The target is a bacterial transcriptional regulator of the XRE family, and the sequence used may represent only one of its domains.

Target sequence: MAAKADKPLRKVLAENLRRYRANRGLSQESLADEAGLHRTFVGAVERSERNISLDNIEKLAGALKVSPYELLRPKADPLIVRPTPG

Starting minibinder, 70 residues: MSPEWIAALFRILFESEFDDDDVDAFLDEWEKELEEKAAKGSEESAELLRVFRVAKKEYKKYRAKKKKKK

Folding the sequences together gives this model.
């Protein structure tokens, strides 16, 4: 869509990280611990504040039990869910 | 990490409409990571770097051509 600017890769990464982490029921701290990374790093990535190395992509993917490239694959929706049922 | 990993990564970049400057920042960091590993004597990383550089060149050509179609 011409009105939609091309999405930054770091934003896609942040959204996927939040999505897969939520699917696993992990906090940012628990994900960081399982991946062997600092919790502040995970937080920064999820806020679209940092790029990520290839090694760190593999570590996060392993902790989330997804293929590494799935963290970079755009999904259809941003994480803007408004739950109506509770 | 493997040549198949690099290929899948670039396939996502080819298939997707990412902001060019943002992608370039990732590509620069990833290339530097592979360069550092290859400099430490890893033959595997040296081959990955070669594969990465070829794919990056092709991706940037594709990206430039796609912009001209608009």

The site combines the target's nonpolar Leu9, Val12, Leu13, Leu54, Ile57, Pro68 and Leu72 with Tyr69, charged side chains and exposed backbone. The binder meets it with two helices and their connecting loop. All structures and effects described here come from modelling and, although plausible, remain untested by experiment. Each variant is built from and compared with the working design, the best so far.

## Design 1: the connecting loop

E17D with F18H is predicted to impair binding. Binder Phe18 rests against target Leu9, Val12 and Pro74; histidine keeps only Leu9, while gaining a hydrogen bond to the target's Lys7 backbone. The shortened binder residue 17 only grazes target Asp6. Lost packing may outweigh the new bond.

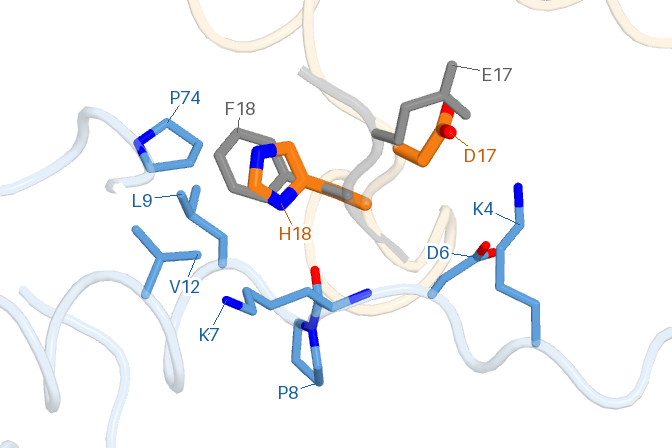
F18H and E17D near target Asp6, Lys7 and Leu9, with old side chains gray, new ones orange and target residues blue. These views use one predicted model apiece and draw its polar contacts as dashes; the text follows the consensus of the predictions, so the two can differ.

## Design 2: positions 12 and 18

With I12A and F18H, predicted binding is essentially unchanged. This time binder His18 preserves phenylalanine's contacts and bonds to the backbone of target Leu72. Binder Ala12 also reaches that leucine, while binder Arg11 and Glu15 replace Ala8 against target Tyr69. These added contacts bring no net advantage.

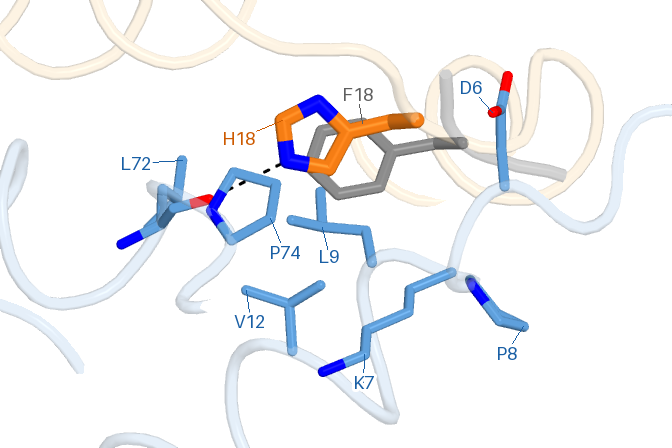
F18H among target Leu9, Val12, Leu72 and Pro74.

## Design 3: positions 17 and 26

The E17D and F26Y variant scores far below the working design. The binder shifts, and its Tyr26 retains target Leu9 but loses phenylalanine's contacts with target Arg10, Leu13 and Asn51. Binder Asp17 leaves target Asp6. Either substitution could underlie the movement.

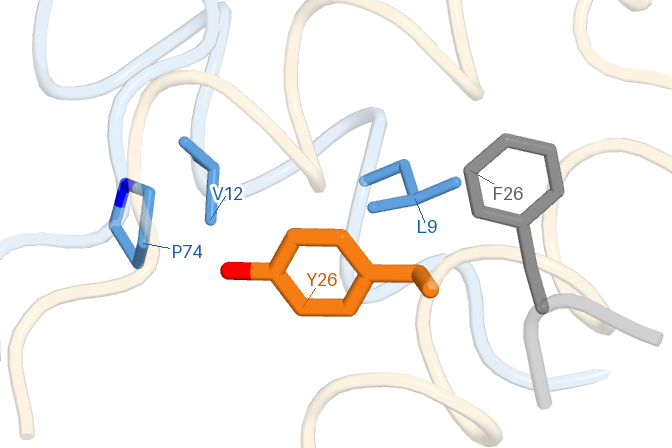
F26Y near target Leu9, Val12 and Pro74, with the old binder superposed on the new pose.

## Design 4: positions 17 and 33

E17H with E33R is expected to give a much weaker binder, which the model cannot place reliably. Binder Glu33 originally accepts hydrogen bonds from the backbone of target Leu54 and Asp55. Arginine cannot do this, which may matter more than relieving the repulsion between neighbouring acids.

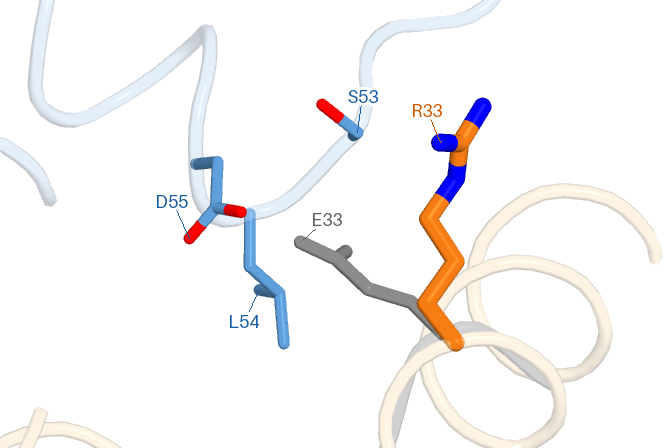
E33R beside target Ser53, Leu54 and Asp55, superposed on the earlier pose.

## Design 5: positions 8 and 9

Combining A8D and L9Y sharply reduces predicted binding and leaves the binder's placement uncertain. Binder Ala8 and Leu9 originally touch target Tyr69 and Leu72, respectively. A charge and a bulky ring may be difficult to accommodate there.

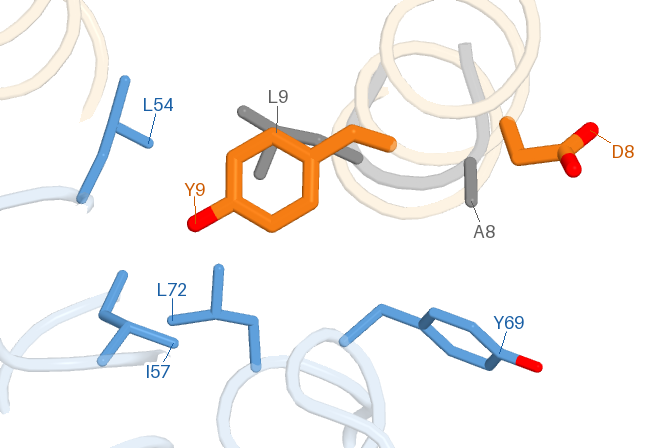
L9Y and A8D near target Tyr69 and Leu72, superposed on the earlier pose.

## Design 6: positions 12 and 26

I12A with F26Q scores about level with the working design. Binder Gln26 keeps target Leu9 and Asn51 but loses target Arg10 and Leu13. As in design 2, Ala12 comes with binder Arg11 and Glu15 engaging target Tyr69, so gains on one helix may offset losses on the other.

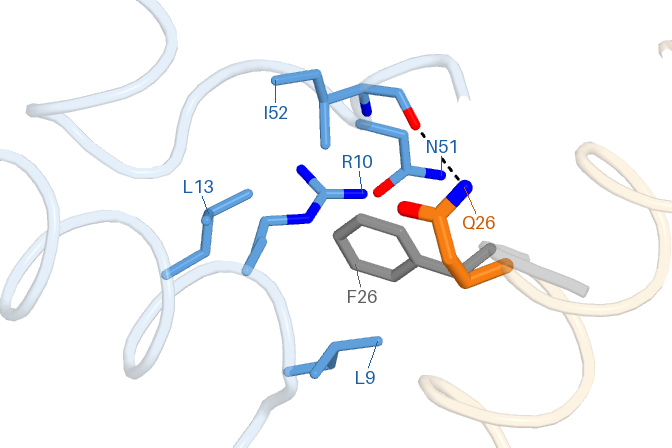
F26Q among target Leu9, Arg10, Leu13 and Asn51.

## Design 7: positions 17 and 29

The pair E17L and E29L underperforms badly in silico, yielding no dependable complex. Leucine removes a like charge near target Asp6, but cannot reproduce the hydrogen bond from binder Glu29 to target Asn51. These polar surroundings may suit it poorly.

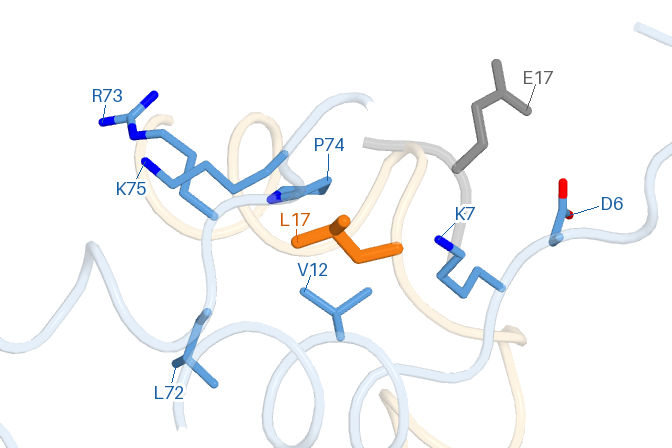
E17L near target Asp6, Lys7 and Pro74, superposed on the earlier pose.

## Design 8: positions 30 and 33

W30Y with E33K is predicted to impair binding severely, and no arrangement emerges with confidence. Binder Trp30 bonds to the target's Ile52 backbone and covers target Ser53, Leu54, Ile57 and Leu72. Tyrosine probably cannot match that geometry, while lysine removes the hydrogen-bond acceptor at binder position 33.

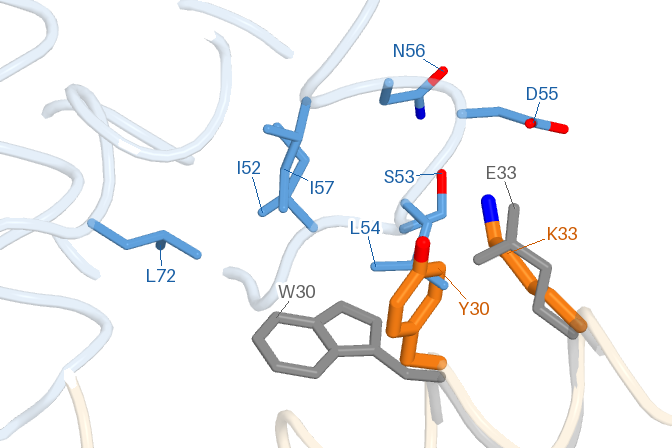
W30Y and E33K near target Ile52, Leu54 and Asp55, superposed on the earlier pose.

## Design 9: positions 5 and 8

W5F with A8S is predicted to improve binding. Binder Phe5 keeps tryptophan's packing against target Leu54, Ile57, Glu58 and Pro68, although the hydrogen bond to Glu58 disappears. Binder Ser8 stays against target Tyr69, now joined by binder Arg11. The smaller ring may let the helix settle, but the individual contributions are unresolved. Both substitutions enter the working design.

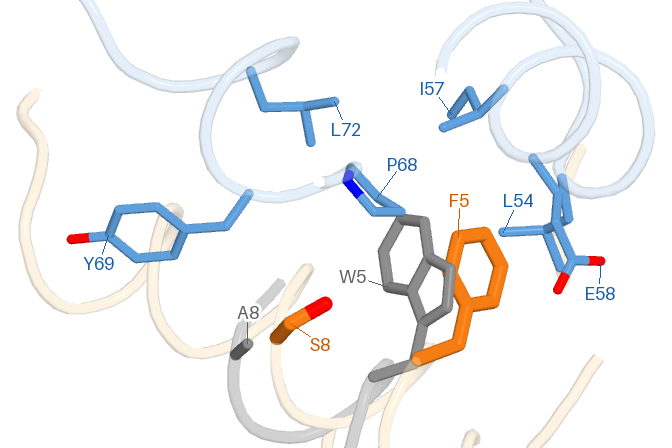
W5F and A8S beside target Leu54, Glu58, Pro68 and Tyr69.

## Design 10: positions 19 and 33

With D19T and E33K, predicted binding is greatly reduced. Binder Thr19 preserves the backbone bond to target Lys7, whereas binder Lys33 loses the bonds to target Leu54 and Asp55. Glutamate probably caps the start of this target helix, where free backbone NH groups favor an acceptor despite the nearby aspartate.

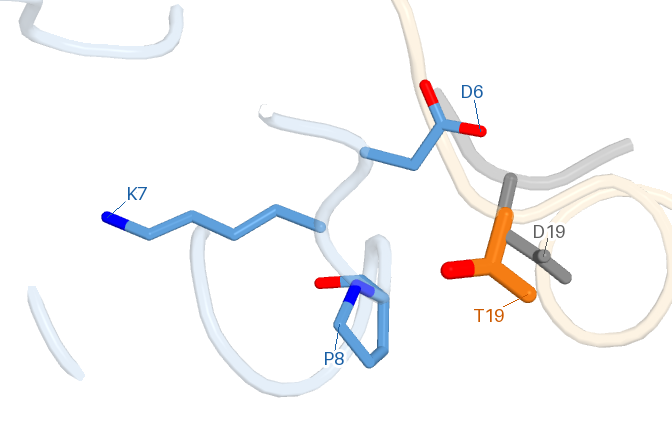
D19T alongside target Asp6, Lys7 and Pro8.

## Design 11: positions 12 and 70

I12A with K70Q outperforms the working design in silico. Binder Ala12 retains target Tyr69, Leu72 and Arg73, while binder Gln70 makes no persistent contact. Binder Ser8 gains target Pro68 and a bond to the target's Tyr69 backbone, and binder Leu9 reaches target Ile57. Alanine plausibly permits closer seating, although its effect is not isolated. Both substitutions are carried forward.

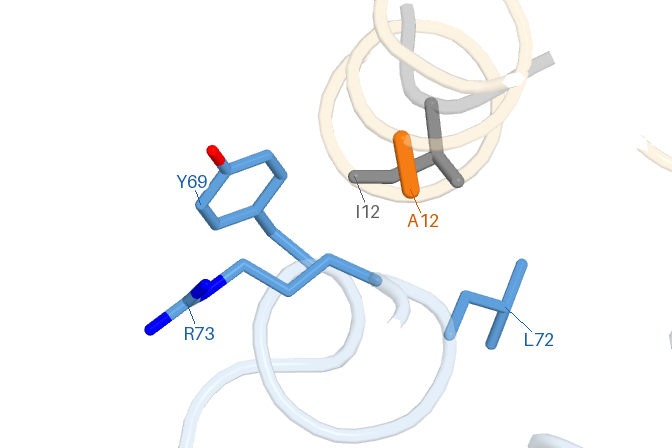
I12A against target Tyr69, Leu72 and Arg73.

## Design 12: positions 18 and 22

The F18H and D22E variant is expected to be a weaker binder. Binder Glu22 keeps the salt bridge to target Arg10 but loses aspartate's bonds to the backbone of target Leu9 and Arg10, suggesting that length matters as well as charge. Binder His18 exchanges contact with target Val12 for a bond to the target's Leu72 backbone.

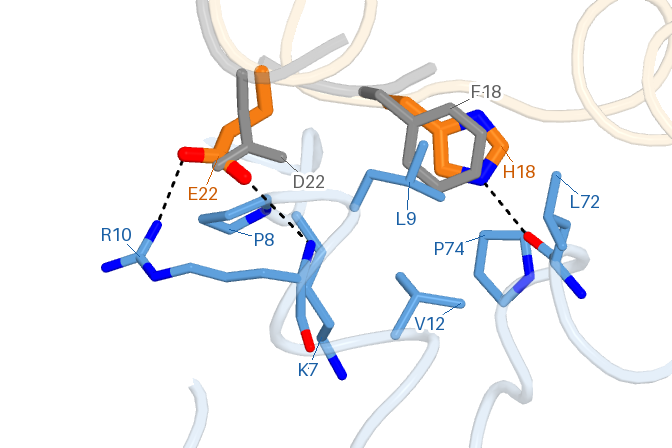
F18H and D22E near target Leu9, Arg10, Val12 and Leu72.

## Design 13: positions 19 and 26

D19M with F26Y scores below the working design. Binder Met19 keeps its backbone bond and adds packing along target Asp6, Lys7 and Pro8. Binder Tyr26 retains phenylalanine's partners, reaches target Ile52 and bonds to target Asn51. The contacts do not explain the decline.

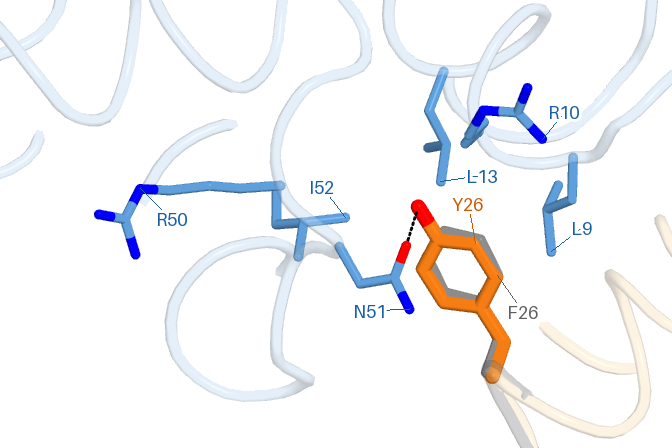
F26Y among target Leu9, Leu13, Asn51 and Ile52.

## Design 14: positions 22 and 29

Together, D22W and E29L reduce predicted binding. Binder Trp22 touches target Pro8 and Arg10 but forfeits the salt bridge and backbone bonds. Binder Leu29 likewise touches target Asn51 without bonding to it. Nonpolar contact appears a poor replacement for these polar interactions.

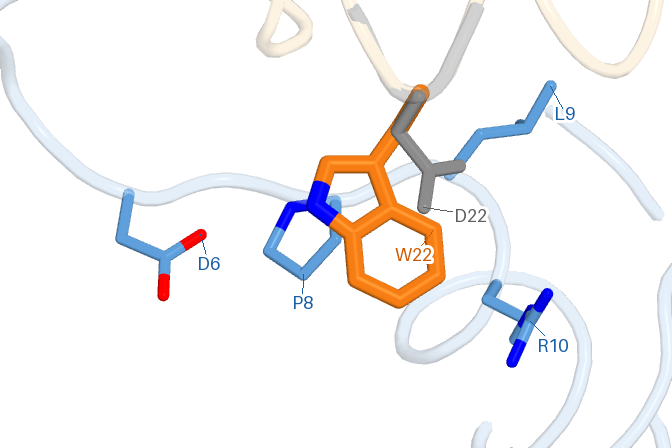
D22W beside target Pro8, Leu9 and Arg10.

## Design 15: positions 5 and 29

F5H with E29R scores far below the working design, with no trustworthy placement. Histidine brings polarity to where binder Phe5 meets target Leu54, Ile57 and Pro68, and arginine may disturb the bond to target Asn51. Either could contribute.

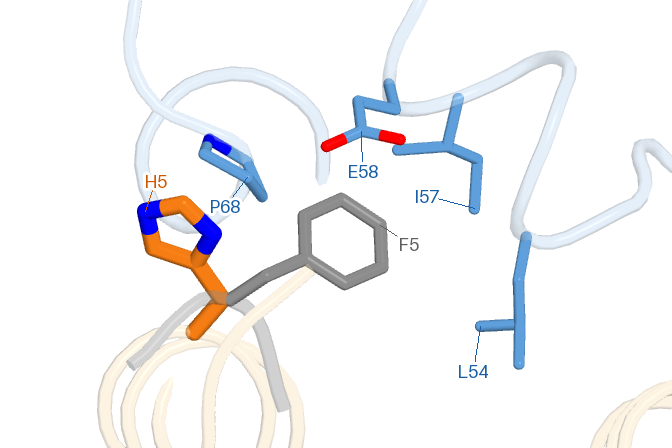
F5H near target Leu54, Ile57 and Pro68, superposed on the earlier pose.

## Design 16: positions 30 and 33

W30N with E33T is expected to weaken binding greatly. Binder Asn30 touches and bonds to target Leu54 but loses target Ile52, Ser53 and Ile57, while binder Thr33 has no lasting contact. Both side chains seem too short to fill their predecessors' roles.

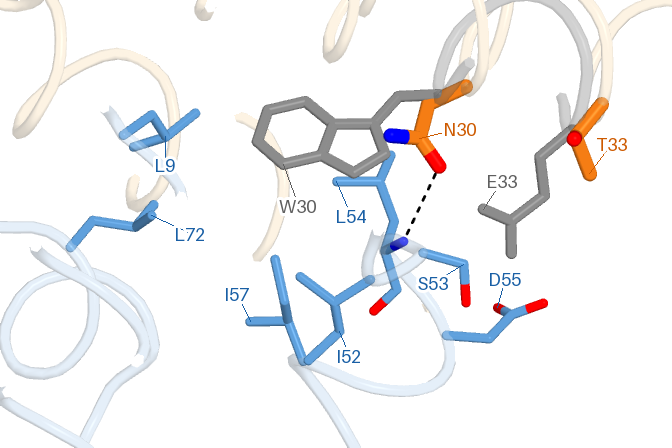
W30N and E33T near target Ile52, Leu54, Asp55 and Ile57.

## Design 17: positions 13 and 16

L13I with S16V underperforms in silico. Binder Ile13 settles against target Leu72, and binder Val16 adds target Ala5. However, binder Ala12 loses target Arg73, binder Phe18 loses target Pro74, and the backbone bond to target Lys7 disappears. The two β-branched residues may distort the helix end and loop.

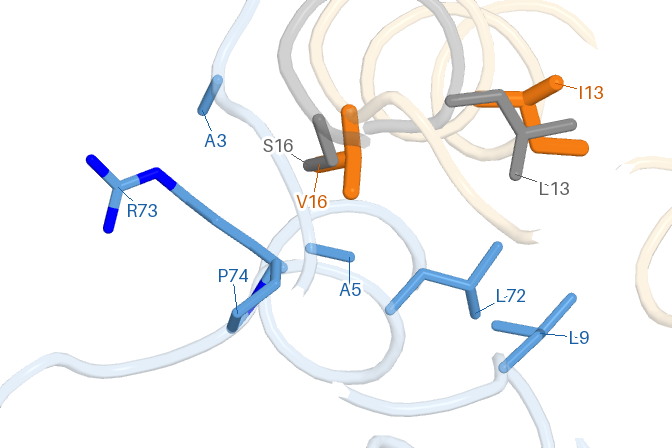
S16V and L13I near target Ala5, Leu72 and Pro74.

## The final design and the target's preferences

Design 11, carrying W5F, A8S, I12A and K70Q, is the best overall. It is predicted to bind far better than the starting design, with a confidently modelled interface.

Final sequence: MSPEFIASLFRALFESEFDDDDVDAFLDEWEKELEEKAAKGSEESAELLRVFRVAKKEYKKYRAKKKKKQ

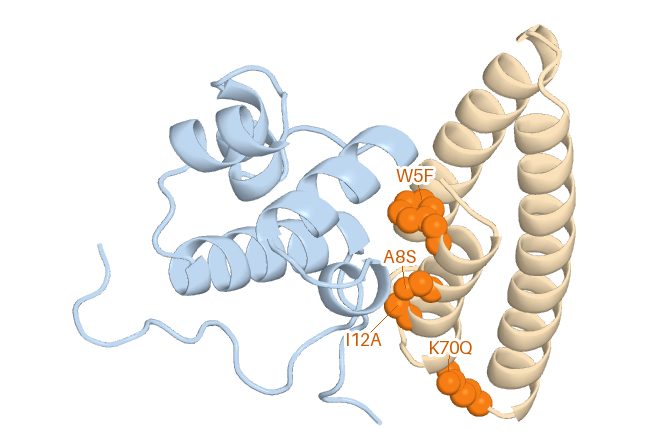
The final complex, with the target pale blue, the binder pale orange and side chains differing from the start as orange spheres.

The predictions favor a compact face on the binder's first helix: Phe5 and Leu9 against nonpolar surface, with small residues at 8 and 12 beside target Tyr69. They also favor keeping binder Phe18 and Phe26 around target Leu9, and binder Trp30 against target Leu54 and Ile57, although histidine at 18 or glutamine at 26 is tolerated when introduced with I12A.

The favored polar anchors are binder Asp22 and Glu33, both accepting bonds from target backbone, and binder Glu29, bonded to target Asn51. Because substitutions come in pairs, these assignments remain inferences. The modelling argues against positive charge at binder position 33, shrinking Trp30, replacing the anchoring acids with nonpolar residues, and adding contacts at the expense of the loop's fit.